# Nanobody design against aspartate 1-decarboxylase

Target, aspartate 1-decarboxylase: MRSLMRSKIHKAVVTEANPDYVGSITIDADLIERVGLWLNERVLIASNTTGARLETYVIAGEPGSGDICMNGPCSHLIGVGEEIVIMGFELTDKLFQPKVILVDEKNRFVRYLAEESHTTADV

Starting nanobody, numbered sequentially along the chain: QVQLQESGGGLVQPGGSLRLSCAASGDVSVFLARGWYRQAPGHQRELVAVKILNQDPDYTESVKGRFTISRDNARKMVYLQMNSLKPEDTAVYYCNAIVPGRRDGRVGYFDYWGQGTQVTVSS

This is the structural model for those sequences.
Amino acid sequence: MRSLMRSKIHKAVVTEANPDYVGSITIDADLIERVGLWLNERVLIASNTTGARLETYVIAGEPGSGDICMNGPCSHLIGVGEEIVIMGFELTDKLFQPKVILVDEKNRFVRYLAEESHTTADV
Amino acid sequence: QVQLQESGGGLVQPGGSLRLSCAASGDVSVFLARGWYRQAPGHQRELVAVKILNQDPDYTESVKGRFTISRDNARKMVYLQMNSLKPEDTAVYYCNAIVPGRRDGRVGYFDYWGQGTQVTVSS
């Protein structure tokens, strides 16, 4: 079996950092549904701004809010205003097409992306 | 504020079928979870079925293979198809919805409940 990327939110912007909350990432529920993440799913988060990387689990935020909240220990590594990529993986024996979404500067869904070499996706 | 209204309950013979419906009203675009619970006389309320975002539905063991939860997001409906009904399924059935939002500025989840609909399976 292989761990394959199944879900990716490209260029999200962290809107809140809550060091006193239980460790997790809050994601606008509309984005969770579109990208195929589950509640409590383990995700890898990478910052385009600082290069920091961490793993945590998904909780749902208000749909349509654009909330991307770094909670607990996550907030010490990646803070408000950082541009991030959020990736979910699946342990599987079979190939599939991942769901990759691009969001705008307010974390609203823009479109699905196809992963292609040598290209940059912009809003 | 979300309001839930169940319908479709009634009296049925053993082996029969019923379809419960739950309509949601109010200013809500995406539900974190939609569920059905039931309470028989002398028993605590128990989970029957739940649908969380894009995740596969989950069921209590006694109804697996007989009951099916489904949803229509555009109409804000959730359904419970109940087949092969047994006298032990006799209960008041409640629909439930969970909506992410904020309480005192903090991210949280809000539960909403219907008033319940009676299902009676004659012995």

All structures and binding outcomes here are computed predictions rather than measurements.

## Loops facing target Pro63 and Leu39

Step 1 combines p.Val30Trp and p.Pro100Arg, and the variant should bind far less tightly than the starting baseline. Originally, CDR1 Val30 rests against target Pro63, and CDR3 Pro100 lies along target Ala60 to Pro63. The variant cannot be placed reliably. Both replacements are bulky, but their effects are not separable here.

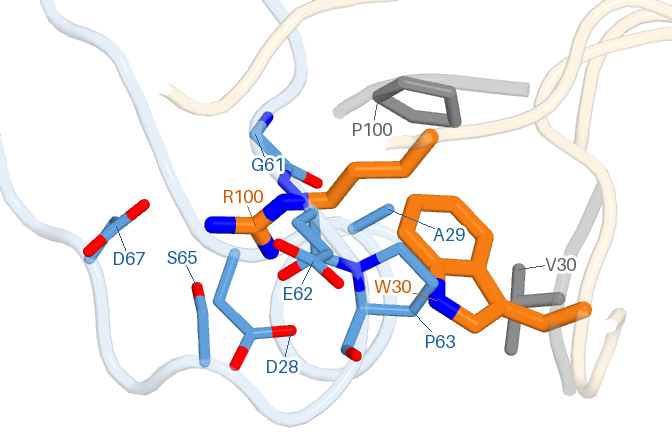
p.Val30Trp and p.Pro100Arg overlaid on the baseline pose near target Ala29, Glu62 and Pro63, with old side chains gray, new ones orange and target residues blue. Throughout, dashed lines are the polar contacts of just the one model drawn; the discussion ignores those that don't recur across predictions.

Step 2 makes p.Pro100Leu alone, and predicted affinity falls sharply. No dependable binding arrangement emerges. Leucine is nonpolar too, so the fit against target Ala60 to Pro63 probably depends on proline's compact ring or its restraint of the loop backbone.

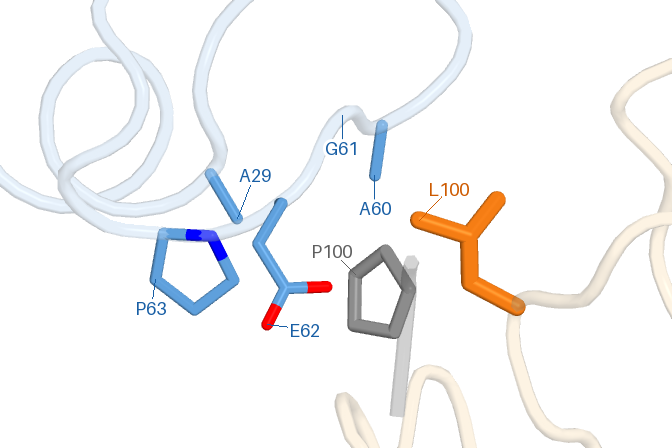
p.Pro100Leu beside target Ala60, Gly61, Glu62 and Pro63.

In step 3, bearing p.Leu53Phe and p.Gln55Tyr in CDR2, the binder is expected to bind much more weakly. Baseline Leu53 sits against target Ile32 and Leu39, while Gln55 leans on target Trp38 and hydrogen-bonds to the target's Leu39 backbone. The variant's position is uncertain, perhaps because aromatic rings crowd this patch.

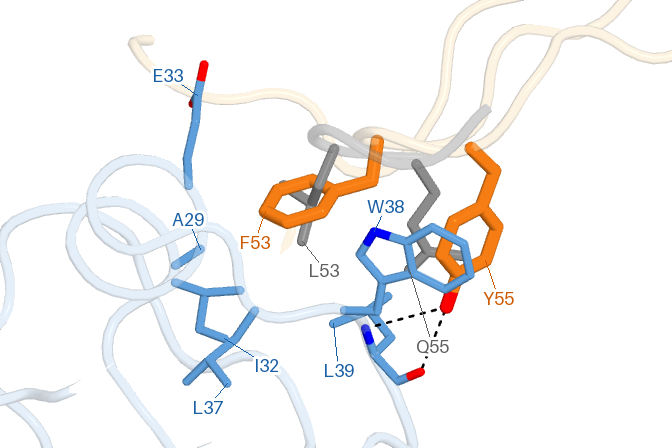
p.Leu53Phe and p.Gln55Tyr near target Ile32, Trp38 and Leu39.

## CDR3 beside target Glu62 and Tyr21

Step 4's p.Gly101Arg variant should bind more tightly than the baseline, and it becomes the new baseline. Like the glycine, Arg101 only grazes target Glu62. However, binder Arg102 gains a backbone hydrogen bond to that glutamate, while binder Tyr109 lets go of target Ala60. Positive charge near an acidic residue, or a slight repositioning of the loop, may explain the gain.

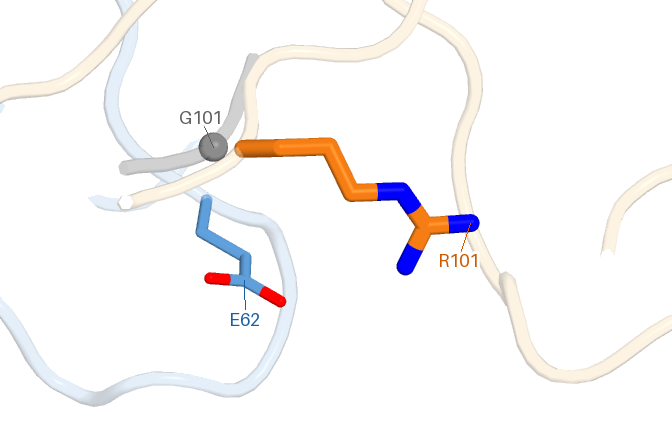
p.Gly101Arg next to target Glu62.

Step 5 introduces p.Gly105Phe, and modelled affinity decreases. The glycine skims target Glu16 and Tyr21. Phe105 makes a backbone hydrogen bond to that tyrosine, and binder Pro100 settles against target Glu62. These added contacts do not explain the decline, so the loop may simply need glycine's flexibility.

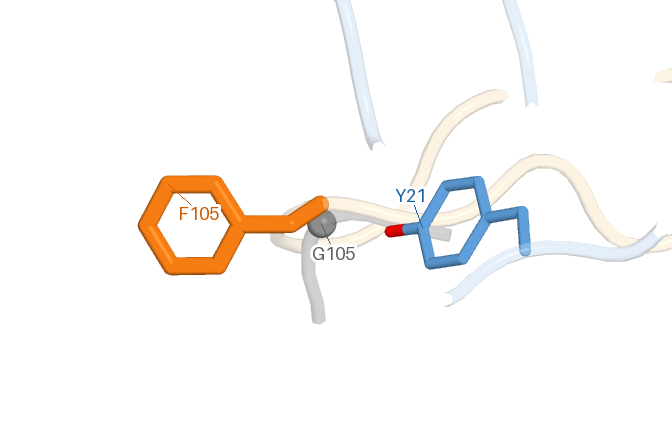
p.Gly105Phe next to target Tyr21.

With p.Arg101Tyr in step 6, the binder is predicted to bind less strongly. Tyrosine also just brushes target Glu62, but binder Arg102 loses its backbone bond there, and binder Val30 loses target Ala29 and Pro63. Since arginine outperforms both glycine and tyrosine, charge seems more useful here than bulk.

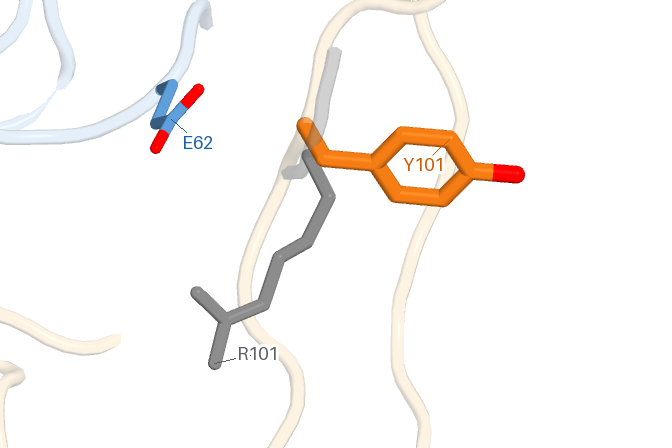
p.Arg101Tyr next to target Glu62.

## The target's Ala60 to Pro63 stretch and its surroundings

Step 7 pairs p.Asn54His with p.Pro100Asn, and the variant should bind far less tightly. Baseline Asn54, in CDR2, hydrogen-bonds to the backbone of target Glu33 and Leu37, while Pro100 covers target Ala60, Gly61 and Pro63. With both replaced, no trustworthy complex forms in the model, and either change could be responsible.

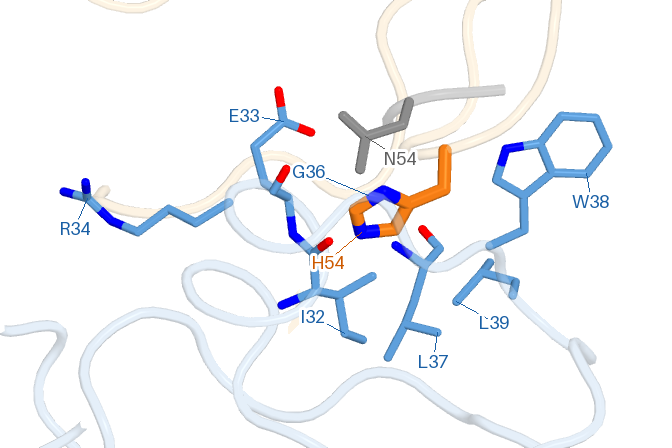
p.Asn54His overlaid on the baseline pose near target Glu33, Leu37 and Trp38.

Step 8 applies p.Leu32Ala and p.Pro100Ile, and computed affinity drops steeply. CDR1 Leu32 contacts target Leu39 and Ala60, whereas alanine hardly reaches Leu39. Ile100 keeps only target Ala60. Binder Ile52 and Leu53 also lose target Leu39 and Ile32, respectively. New contacts elsewhere, including binder Tyr109 on target Leu39, apparently cannot offset the lost nonpolar fit.

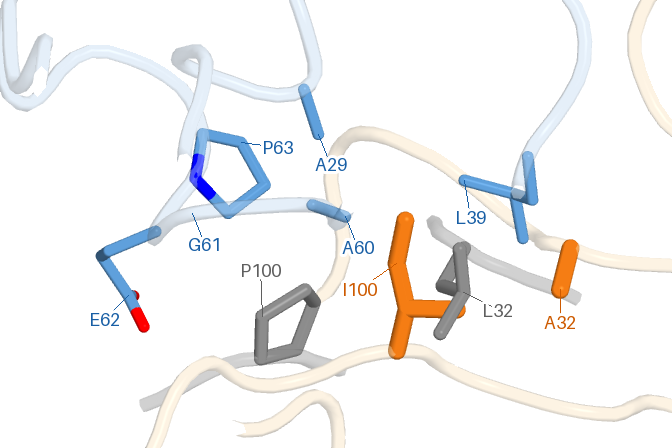
p.Leu32Ala and p.Pro100Ile near target Leu39, Ala60 and Pro63.

Carrying p.Pro100Arg as its only change in step 9, the binder is expected to bind much more weakly. Proline's contacts with target Ala60, Gly61 and Pro63 give way to an unresolved arrangement. Despite nearby target Glu62, arginine does not suit this position, and this change could by itself account for step 1.

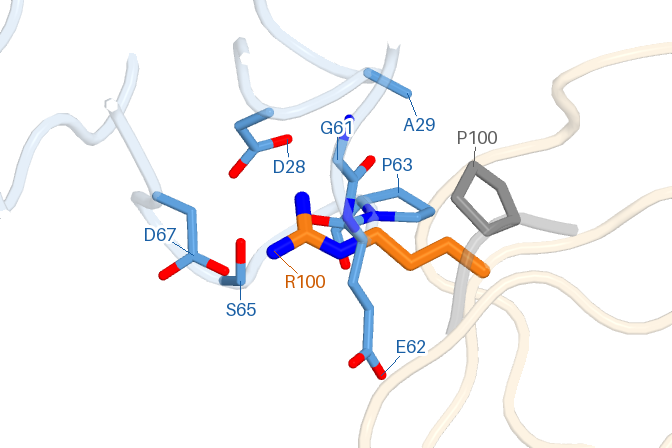
p.Pro100Arg overlaid on the baseline pose near target Gly61, Glu62 and Pro63.

Step 10's variant, with p.Val99Trp and p.Arg106Ile in CDR3, should bind less tightly. Tryptophan touches target Pro63 just as valine does. Isoleucine gives up arginine's contact with target Tyr21, and binder Val30 loses target Ala29. The lost contacts are a plausible cause, though neither change is tested alone.

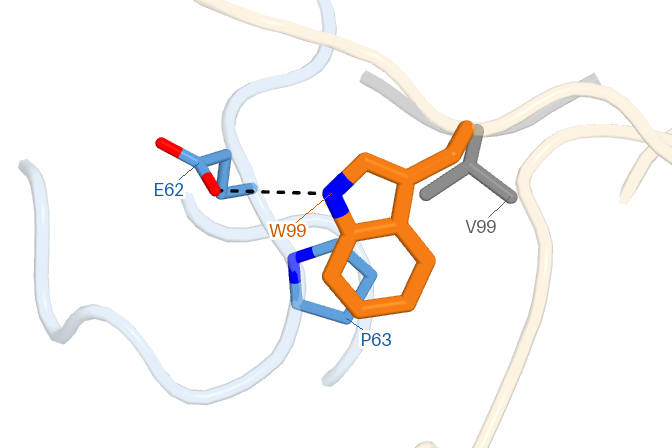
p.Val99Trp beside target Glu62 and Pro63.

## CDR1 and CDR2 around the target helix and Trp38

Following p.Gln55Gly in step 11, predicted affinity is roughly maintained, and the baseline keeps glutamine. Glycine gives up the hydrogen bond to the target's Leu39 backbone and most contact with target Trp38. Binder Asn54 gains a backbone bond to that tryptophan, which may compensate.

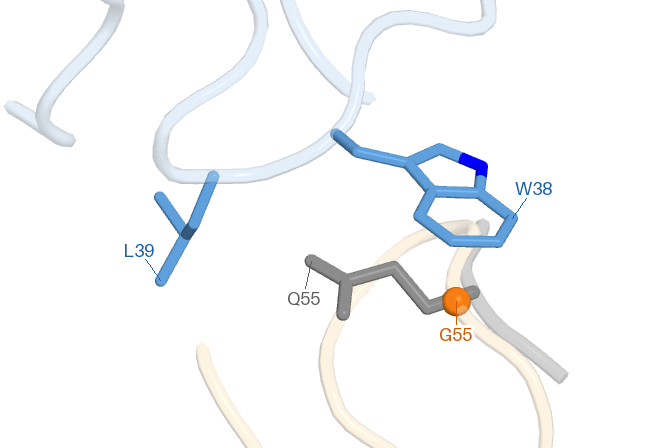
p.Gln55Gly beside target Trp38 and Leu39.

Bearing p.Val30Arg in step 12, the binder is modelled as binding less strongly. Valine nestles against target Ala29, Asp30 and Pro63. Arginine forms salt bridges with target Asp30 and Glu33, but loses Ala29 and approaches the positively charged target Arg34. Binder Tyr109 regains its bond to target Ala60. Valine's close fit may be worth more than these polar gains.

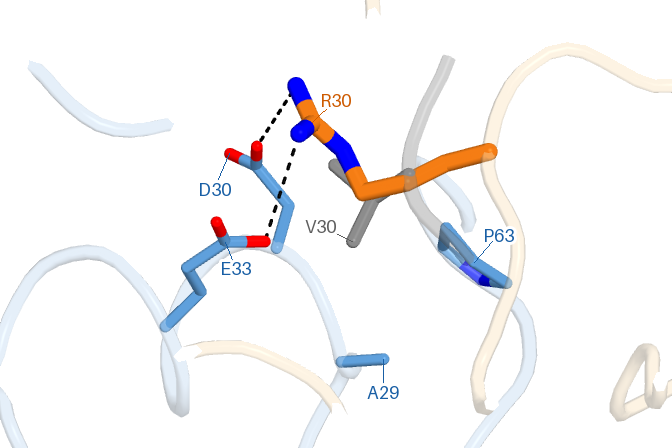
p.Val30Arg among target Ala29, Asp30, Glu33 and Pro63.

Step 13's p.Ser29Thr variant should bind about as well as the baseline, which retains serine. Both CDR1 side chains make only glancing contact with target Pro63, so the extra methyl group seems to add little.

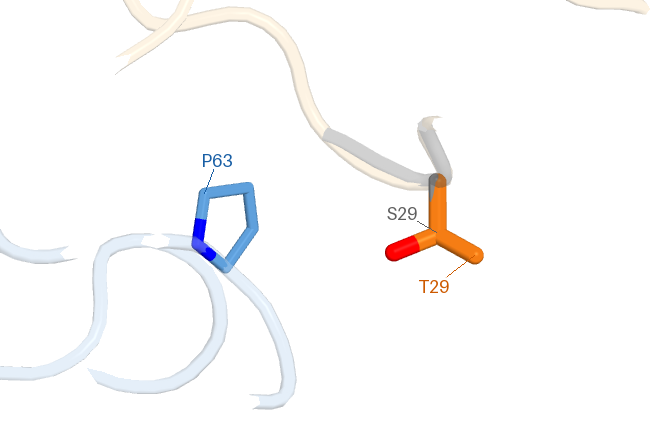
p.Ser29Thr near target Pro63.

Step 14 makes p.Asn54Phe, and expected affinity decreases greatly. The model finds no reliable placement for the binder. Asparagine hydrogen-bonds to the backbone of target Glu33 and Leu37, which a phenyl ring cannot do. Together with histidine in step 7, this suggests that the site needs a small polar side chain.

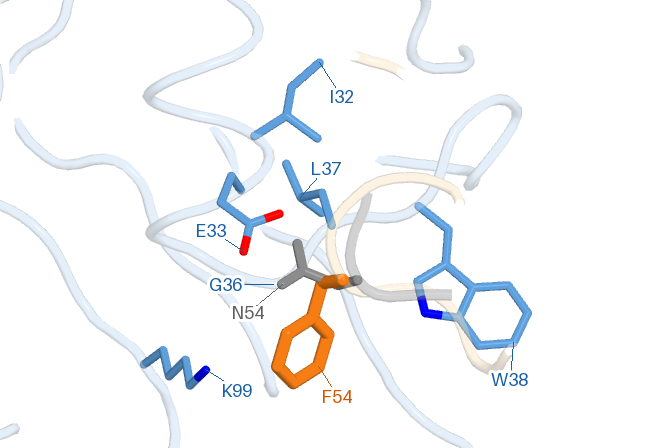
p.Asn54Phe near target Glu33, Gly36, Leu37 and Trp38.

With p.Leu53His and p.Gln55Val in step 15, the binder is predicted to bind far more weakly. Its position is again uncertain, leaving no clear counterpart to its contacts with target Ile32, Trp38 and Leu39. Because glycine is tolerated at position 55, suspicion falls on the loss of nonpolar Leu53, here and in step 3, although that remains an inference.

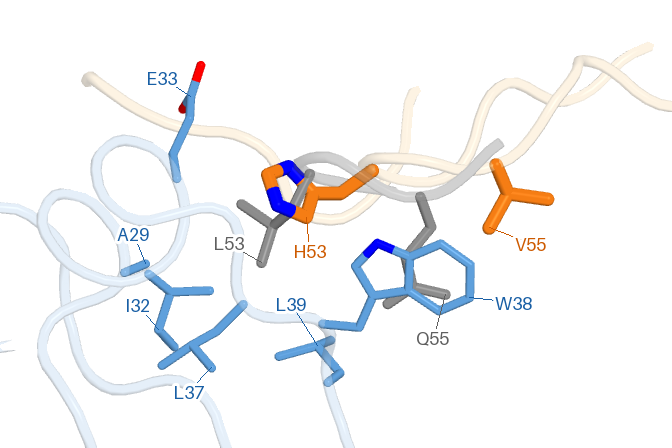
p.Leu53His and p.Gln55Val near target Ile32, Trp38 and Leu39.

Step 16 combines p.Ser29Arg and p.Gly108Ile, and the variant should bind more tightly, so both changes enter the baseline. Where serine skims target Pro63, Arg29 forms salt bridges with target Asp30 and Glu33, though it lies close to target Arg34. CDR3 position 108 makes no lasting target contact with either side chain. Binder Val28 gains target Pro63, and binder Asn54 adds a backbone bond to target Trp38. Meanwhile, framework Arg71 loses its salt bridge to target Glu33, and binder Pro100 loses target Ala60.

Unlike step 12, this arrangement reaches the acidic pair while keeping binder Val30. That may explain the gain, but Ile108 could also contribute by shaping its loop.

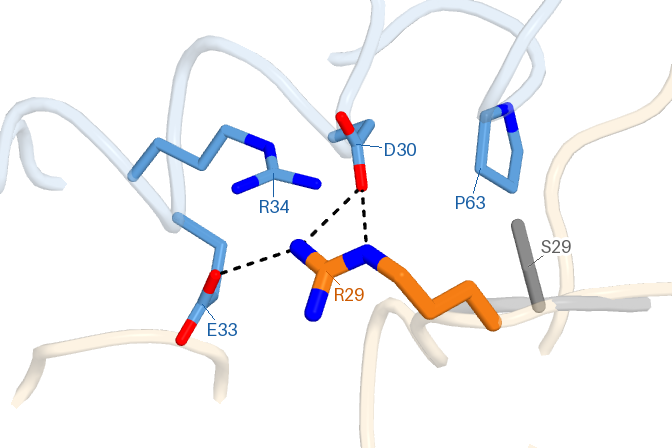
p.Ser29Arg near target Asp30, Glu33, Arg34 and Pro63.

## The resulting complex

The best design carries p.Ser29Arg, p.Gly101Arg and p.Gly108Ile, and is predicted to bind far more tightly than the starting nanobody. Its interface is modelled with confidence, and in this complex binder Arg101 forms a salt bridge with target Glu62.

Final sequence: QVQLQESGGGLVQPGGSLRLSCAASGDVRVFLARGWYRQAPGHQRELVAVKILNQDPDYTESVKGRFTISRDNARKMVYLQMNSLKPEDTAVYYCNAIVPRRRDGRVIYFDYWGQGTQVTVSS

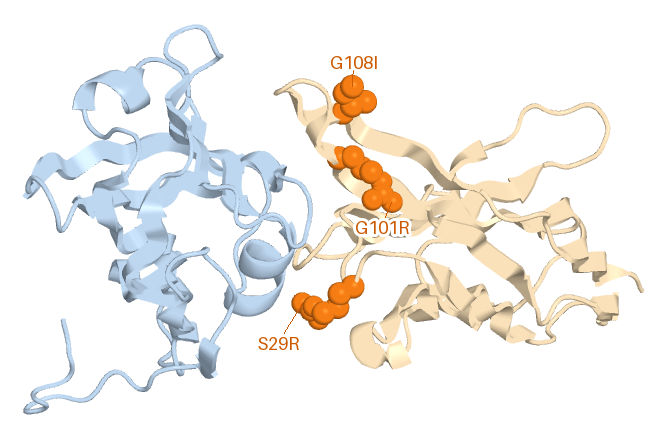
The whole final complex, with the target pale blue, the binder pale orange and side chains that differ from the start as orange spheres.

## What the target wants from a binder

The predictions favor a closely fitted core. Binder Pro100 lies along target Gly61 to Pro63, and binder Asn54 hydrogen-bonds to the target backbone around Glu33 and Leu37. Aliphatic side chains at binder positions 30, 32, 52 and 53 cover target Ala29, Ile32 and Leu39.

Around this core, the predictions favor arginines facing acidic residues: binder 29 toward target Asp30 and Glu33, binder 101 toward target Glu62, and the original binder 102 toward target Glu16 and Asp67. Binder position 55 tolerates losing its side chain, while glycine is preferred to phenylalanine at 105.

The modelled results argue against replacing binder Pro100, putting rings at binder 54 or probably 53, and trading binder Val30 for arginine. Added aromatic bulk never improves a variant here, and positive charge appears helpful only where it leaves the core intact.